# Shaping a nanobody against a plant ADF-H domain

The surface this nanobody covers is mostly helical. It runs along one helix of the target, an ADF-H domain-containing protein from a flowering plant (Magnoliopsida), and across to a second helix and its adjoining loop, mixing greasy side chains with polar and charged ones.

Target sequence: MAMAFKMATEGMRVKQECLSSFMEMKWKKASRYVVFKIDEKSREVMVDKVGRPGDGYEGLAASLPLDDCRYAVFDFDFVTVDNCQKSKIFFITWSPTASRIRSKMLYATSKQGLRRLLEGIHYEVQATDAAEMGFDVIKERAK

Starting nanobody: QVQLQESGGGLVQPGGSLRLSCAASGTTVSENIMGWYRQAPGKERELVASILTSGTIFYAESVEGRFTISRDNVKNTLYLQMNSLKPEDTAMYYCRDFMTMSWGQGTQVTVSS

Predicted starting complex, target first:
């Protein structure tokens, strides 16, 4: 356990596409979300899916597998009671109950490698089911 | 491993221009995501400009239209052309290779009359 844990962490690389997709979401508003996955075979963190501009929170939720882990970033746009447009960027660790224990451990130990490249994250969320990813939860954290 | 050396800073009057250079070794500027940050006294470092491997460029709102990031692949050098400089541009300027998280030592830019 500890040896495999350590080896996975030391050997995991983050592909440049992860950072470039995030920067395009953040700076160009090219998408509302990006989903990342770990490929154990290549030992890399890579882009799994880039959301389309019309793919809001529901599209992100639909992109997350029920039986495997993911990371995601989400640009939550909202209007305050004062009619001000606000944008908050979330980093999401998706770790569903049905995912394998090995996958949960791998994503937990590999998170920092990706996270430290992603500047301008306002909030971090860990979710184990769709209810924790609900719009109301995200909106309450964005206040 | 990665070494980044900034140069080209100095004292300049408001409205003036400077060109910063970042000579790189241990990394190839055209194959990596590169950028410029600055840090004013008492403030945190902030992103000024970045360039993706595709050539896509991002600027901070405060410098857009006045600053231009570019690279010279032959010299393996990143540039920041700074025009119409203002006192609020006074800061230490740093070059960065984003994927290795490497920083240069910085070059000071001071804009004052």
């Amino acid at each position: 356990m500890a040896m495999a844990f350590k080896m996975a962490t030391e050997g995991m690389r983050v592909k440049q596409e992860c950072l470039s997709s995030f920067m395009e979401m953040k700076w160009k508003k090219a998408s509302r979300y990006v989903v990342f996955k770990i490929d154990e075979k290549s030992r890399e963190v890579m882009v799994d899916k880039v959301g389309r501009p019309g793919d809001g929170y529901e599209g992100l939720a639909a992109s997350l597998p029920l039986d495997d882990c993911r990371y995601a970033v989400f640009d939550f746009d909202f209007v305050t009671v004062d009619n001000c447009q606000k944008s908050k960027i979330f980093f999401i660790t998706w770790s569903p109950t049905a995912s394998r224990i090995r996958s949960k451990m791998l994503y937990a130990t590999s998170k920092q490698g990706l996270r430290r490249l992603l500047e301008g994250i306002h909030y971090e969320v860990q979710a184990t089911d769709a209810a924790e990813m609900g719009f109301d939860v995200i909106k309450e954290r964005a206040k | 491993q990665v070494q980044l050396q900034e140069s080209g800073g100095g004292l300049v009057q408001p409205g003036g221009s400077l060109r910063l250079s970042c000579a790189a070794s241990g990394t190839t500027v055209s194959e990596n995501i590169m950028g410029w940050y600055r840090q004013a006294p008492g403030k945190e470092r902030e992103l000024v400009a970045s360039i993706l491997t595709s050539g896509t460029i991002f600027y901070a709102e405060s410098v857009e239209g006045r600053f231009t990031i570019s690279r010279d692949n032959v010299k393996n050098t990143l540039y920041l052309q700074m025009n119409s400089l203002k006192p609020e541009d006074t800061a230490m300027y740093y070059c960065r290779d984003f994927m290795t998280m490497s920083w240069g030592q910085g070059t000071q830019v001071t804009v004052s009359s």

All structures and binding outcomes here are computed predictions, with nothing measured at the bench. Each round mutates the nanobody and compares it with the baseline, the best design so far. Residues are numbered sequentially along each chain, without an antibody numbering scheme.

## 1. What does serine 50 to methionine do?

The binder's Ser50, in CDR2, only grazes the target's Met23. The mutation brings a predicted loss, so serine stays. No reliable bound structure emerges, perhaps because the longer side chain lacks room.

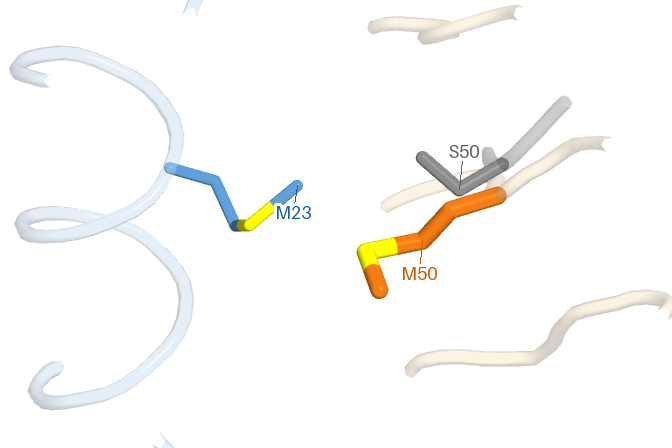
Serine 50 to methionine beside Met23, with the old side chain gray, the new one orange and target residues blue. Only one of the repeated predictions is pictured each time, with dashes for its possible hydrogen bonds; only those that persist from model to model count as bonds in the text.

## 2. How about threonine 53 to asparagine?

Also in CDR2, Thr53 brushes the target's Gln16. This mutation gives a predicted gain and enters the baseline. Asn53 makes equally faint contact, but the backbone of the binder's Ile33 now hydrogen-bonds to Gln16, suggesting an indirect benefit.

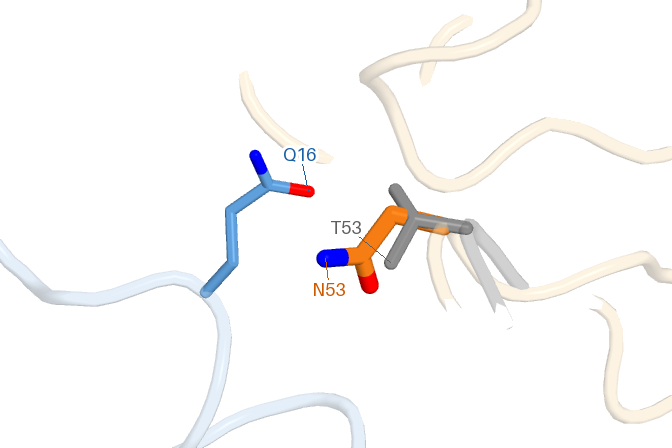
Threonine 53 to asparagine, with the target's Gln16.

## 3. Does phenylalanine 58 to tyrosine matter?

Phe58 of CDR2 lies against the target's Met23, Glu24, Trp27 and Lys28. Predicted binding is essentially unchanged, and the baseline stands. Tyrosine keeps all four contacts and adds a hydrogen bond to the Glu24 backbone, which may only repay the cost of taking its hydroxyl out of water.

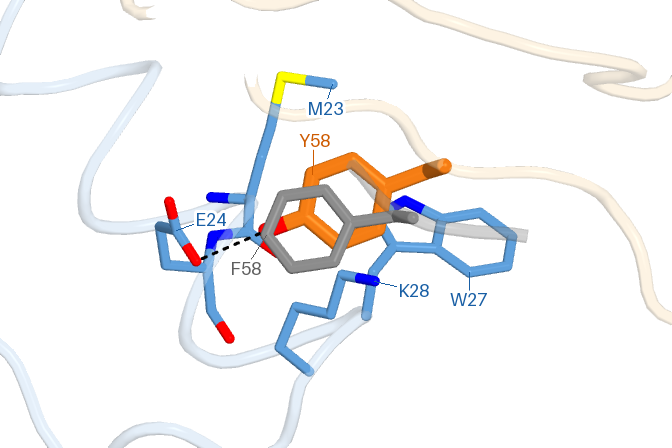
Phenylalanine 58 to tyrosine, with the target's Met23, Glu24, Trp27 and Lys28.

## 4. What follows from leucine 52 to glutamine?

The CDR2 residue Leu52 rests on the target's Ser20, Met23 and Glu24. A predicted loss follows, and leucine is retained. Glutamine touches and hydrogen-bonds to Ser20 but lets go of the other two, so a polar bond seems a poor trade for broader nonpolar packing.

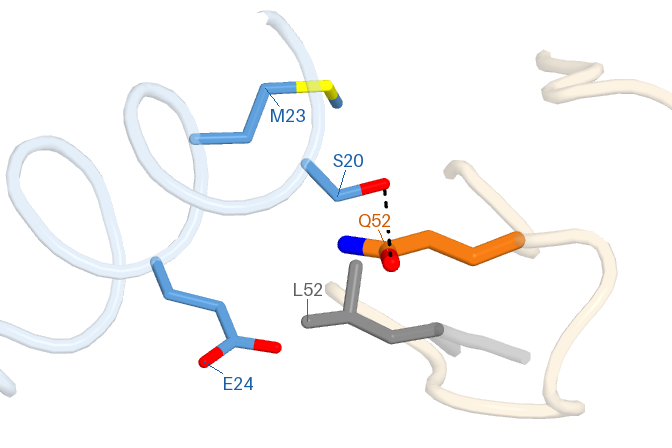
Leucine 52 to glutamine, with the target's Ser20, Met23 and Glu24.

## 5. What if phenylalanine 58 to glycine joins phenylalanine 98 to tyrosine?

Phe58 spans the target's Met23, Glu24, Trp27 and Lys28, while Phe98 in CDR3 meets Leu19 and Met23. The pair causes a large predicted loss and is dropped. The model finds no convincing way to place the binder. Glycine removes a whole side chain and tyrosine brings a hydroxyl toward a greasy patch, so either could be responsible.

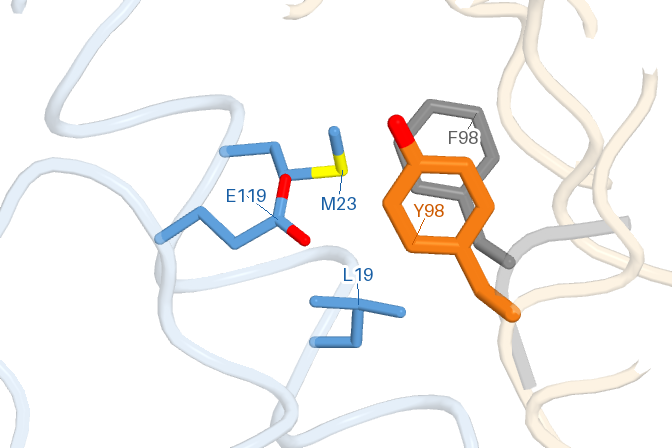
Phenylalanine 98 to tyrosine, with the target's Leu19, Met23 and Glu119.

## 6. How do isoleucine 33 to valine and isoleucine 57 to phenylalanine fare?

In CDR1, Ile33 covers the target's Gln16, Leu19, Ser20 and Met23, besides its backbone bond to Gln16. The backbone of Ile57, in CDR2, hydrogen-bonds to the target's Lys28. Together the mutations produce a large predicted loss, and neither is kept. With no trustworthy complex to inspect, reduced packing at 33 and added bulk at 57 both remain suspects.

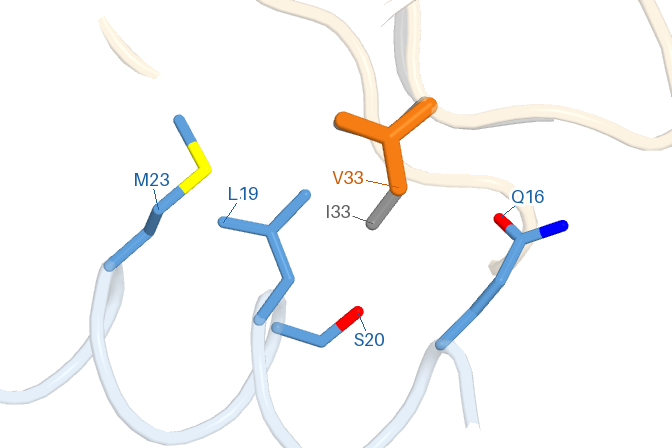
Isoleucine 33 to valine, with the target's Gln16, Leu19, Ser20 and Met23.

## 7. And asparagine 53 to isoleucine with phenylalanine 98 to tryptophan?

Asn53 skims the target's Gln16, and Phe98 sits against Leu19 and Met23. The predicted loss is large, leaving the baseline as it is. The binding geometry becomes uncertain. Tryptophan may crowd the interface, or isoleucine may undo the benefit of asparagine.

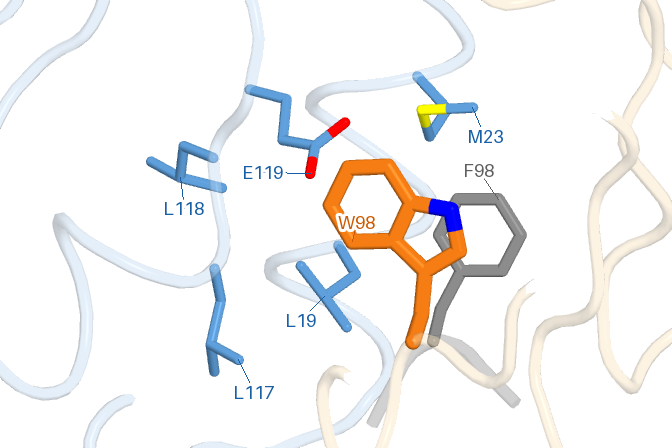
Phenylalanine 98 to tryptophan, with the target's Leu19, Met23, Leu117, Leu118 and Glu119.

## 8. What comes of asparagine 32 to arginine plus phenylalanine 58 to isoleucine?

Asn32 in CDR1 now has only marginal contact with the target's Gln16, while Phe58 still covers Met23, Glu24, Trp27 and Lys28. The result is a predicted gain, and both mutations carry forward.

Arg32 remains at the fringe of Gln16, and Ile58 confines itself to the hydrophobic Met23 and Trp27. Elsewhere, the binder's Thr56 gains a hydrogen bond to the target's Glu24, and its Ile33 loses touch with Met23. The smaller residue at 58 may let CDR2 settle differently, but neither mutation can claim the credit alone.

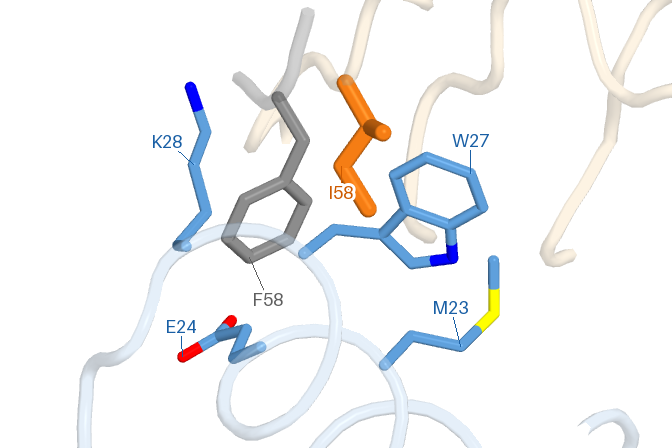
Phenylalanine 58 to isoleucine, with the target's Met23, Glu24, Trp27 and Lys28.

## 9. What happens with arginine 32 to isoleucine?

Arg32 makes only glancing contact with the target's Gln16. Replacing it gives a predicted loss, so arginine remains. Isoleucine grazes the same residue, and the contacts do not explain the difference.

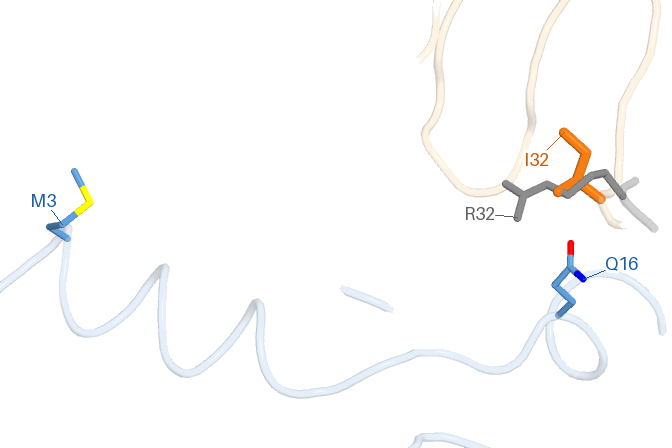
Arginine 32 to isoleucine, with the target's Met3 and Gln16.

## 10. What about arginine 32 to tryptophan?

The starting point is again Arg32 and its light touch on the target's Gln16. A large predicted loss rules out the swap. No dependable complex is modelled, possibly because a rigid double ring fits poorly where a flexible chain can bend away.

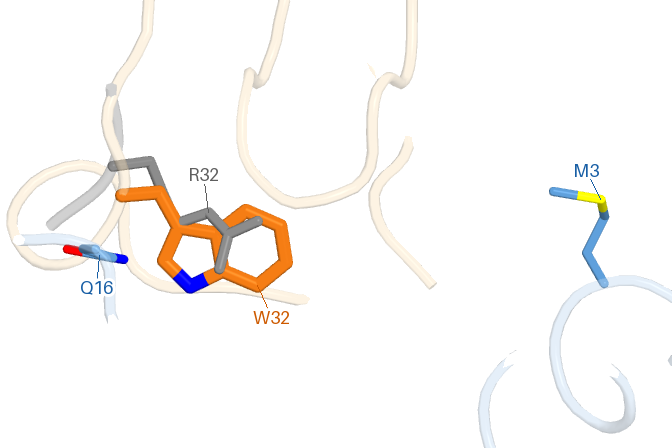
Arginine 32 to tryptophan, with the target's Met3 and Gln16.

## 11. Where does phenylalanine 98 to leucine lead?

Phe98 presses on the target's Leu19 and Met23. Leucine delivers a predicted gain and joins the baseline. It holds only Met23, and the binder's Met101 also loses its packing against the target's Leu117. Those thinner contacts cannot account for the gain, though a smaller hydrophobic side chain may seat more comfortably.

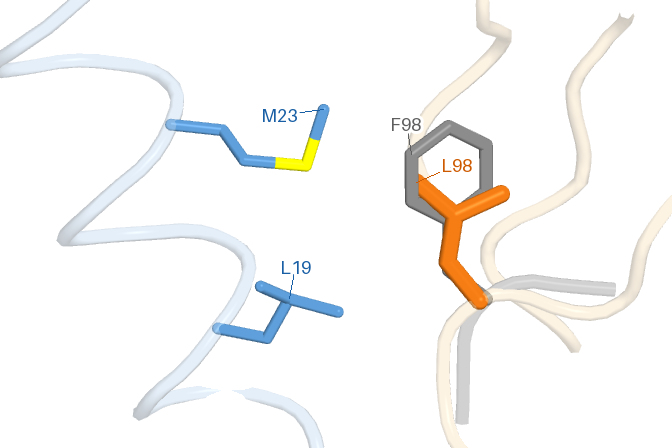
Phenylalanine 98 to leucine, with the target's Leu19 and Met23.

## 12. Does asparagine 53 to glutamine make a difference?

Asn53 now brushes the target's Gln16 and Ser20. The prediction hardly moves, so asparagine stays. Glutamine also reaches Glu17, but all its contacts are faint, and the two amides appear interchangeable here.

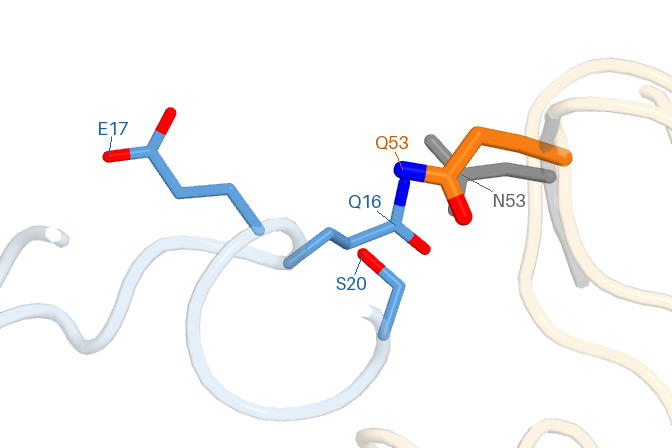
Asparagine 53 to glutamine, with the target's Gln16, Glu17 and Ser20.

## 13. How does arginine 32 to serine turn out?

Arg32 still sits just within reach of the target's Gln16. Serine brings a predicted loss and is set aside.

It grazes Gln16 too, while other contacts shift. The binder's Asn53 hydrogen-bonds to Gln16, its Leu98 meets the target's Leu19, and its Met101 replaces Met99 against the target's Leu117. Since small, branched and aromatic replacements all fall short, arginine's charge or flexible length may matter, although no direct contact shows how.

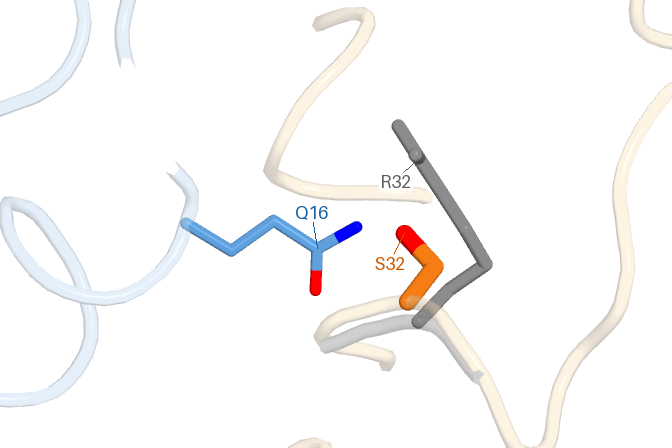
Arginine 32 to serine, with the target's Gln16.

## 14. What is the effect of leucine 52 to tyrosine?

Leu52 nestles against the target's Ser20, Met23 and Glu24. This time the predicted loss is large, and leucine is kept. The model cannot place the variant with confidence. Taken with glutamine, this suggests that the spot suits a compact, nonpolar side chain.

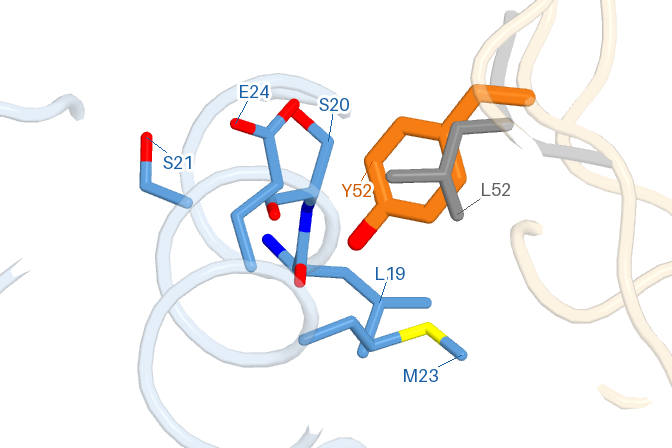
Leucine 52 to tyrosine, overlaid on the baseline's bound position, with the target's Leu19, Ser20, Ser21, Met23 and Glu24.

## 15. What does methionine 99 to threonine change?

From CDR3, Met99 reaches the target's Gln16, Leu19 and Leu117, linking both helices. The mutation yields a predicted loss and goes no further. Threonine touches and hydrogen-bonds to Gln16 but abandons both leucines. The binder's Met101 picks up Leu117, which apparently cannot replace methionine's long hydrophobic reach from position 99.

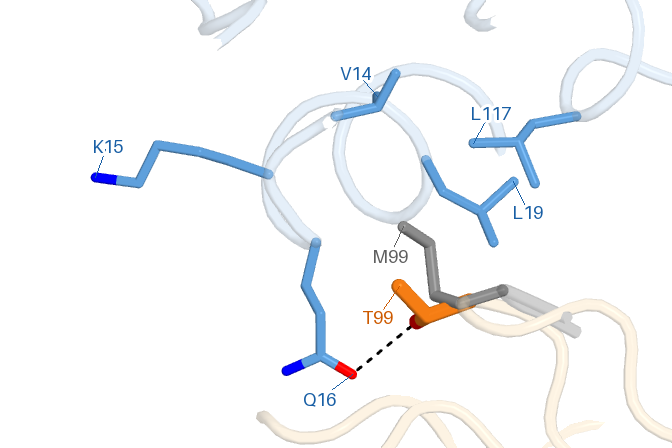
Methionine 99 to threonine, with the target's Val14, Lys15, Gln16, Leu19 and Leu117.

## 16. What results from asparagine 53 to threonine with isoleucine 58 to proline?

Asn53 skims the target's Gln16 and Ser20, while Ile58 leans on Met23 and Trp27. The combination shows a predicted loss, so the baseline holds.

Thr53 keeps the same faint contacts, and Pro58 retains only Trp27. The binder's Ser54 gains a hydrogen bond to the target's Glu24, and its Met99 reaches the target's Val14. Losing Met23 and constraining the backbone with proline could both hurt, but so could reversing the gain from round 2.

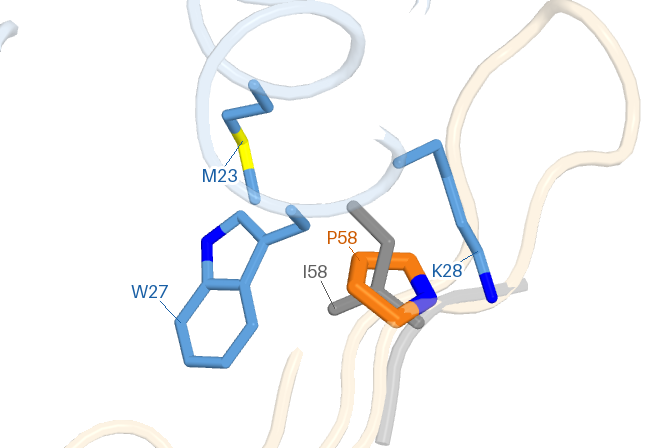
Isoleucine 58 to proline, with the target's Met23, Trp27 and Lys28.

## What this target wants from a binder

The best design comes from round 11 and carries Arg32, Asn53, Ile58 and Leu98. It shows a large predicted gain over the start, with a confidently modelled interface.

Final nanobody: QVQLQESGGGLVQPGGSLRLSCAASGTTVSERIMGWYRQAPGKERELVASILNSGTIIYAESVEGRFTISRDNVKNTLYLQMNSLKPEDTAMYYCRDLMTMSWGQGTQVTVSS

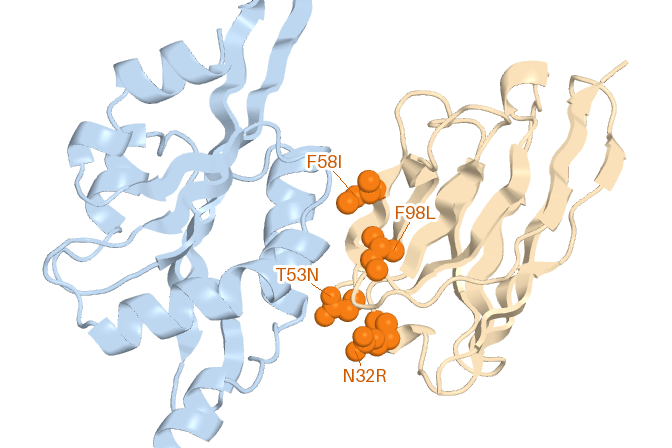
The final complex, with the target pale blue, the binder pale orange and side chains that differ from the start as orange spheres.

The predictions favor medium-sized, nonpolar side chains over the target's Leu19, Met23, Trp27 and Leu117. On the binder, Leu52, Ile58 and Leu98 converge on Met23, Ile58 and the framework's Leu47 cover Trp27, Ile33 rests on Leu19, and Met99 bridges Leu19 and Leu117.

Polar contacts frame this core. The backbones of the binder's Glu31 and Ile33 hydrogen-bond to the target's Gln16, and that of Ile57 to Lys28. The binder's Tyr37 and Arg96, never varied here, hold the target's Glu119 with a hydrogen bond and a salt bridge. At the binder's rim, the predictions prefer arginine at 32 and an amide at 53, despite their faint contacts.

They disfavor methionine at 50, aromatic bulk at 32 or 52, and trading hydrophobic packing for a hydrogen bond at 52 or 99. Glycine or proline at 58, larger rings at 98, valine at 33, isoleucine at 53 and phenylalanine at 57 also warrant caution, though each appears only in a paired mutation.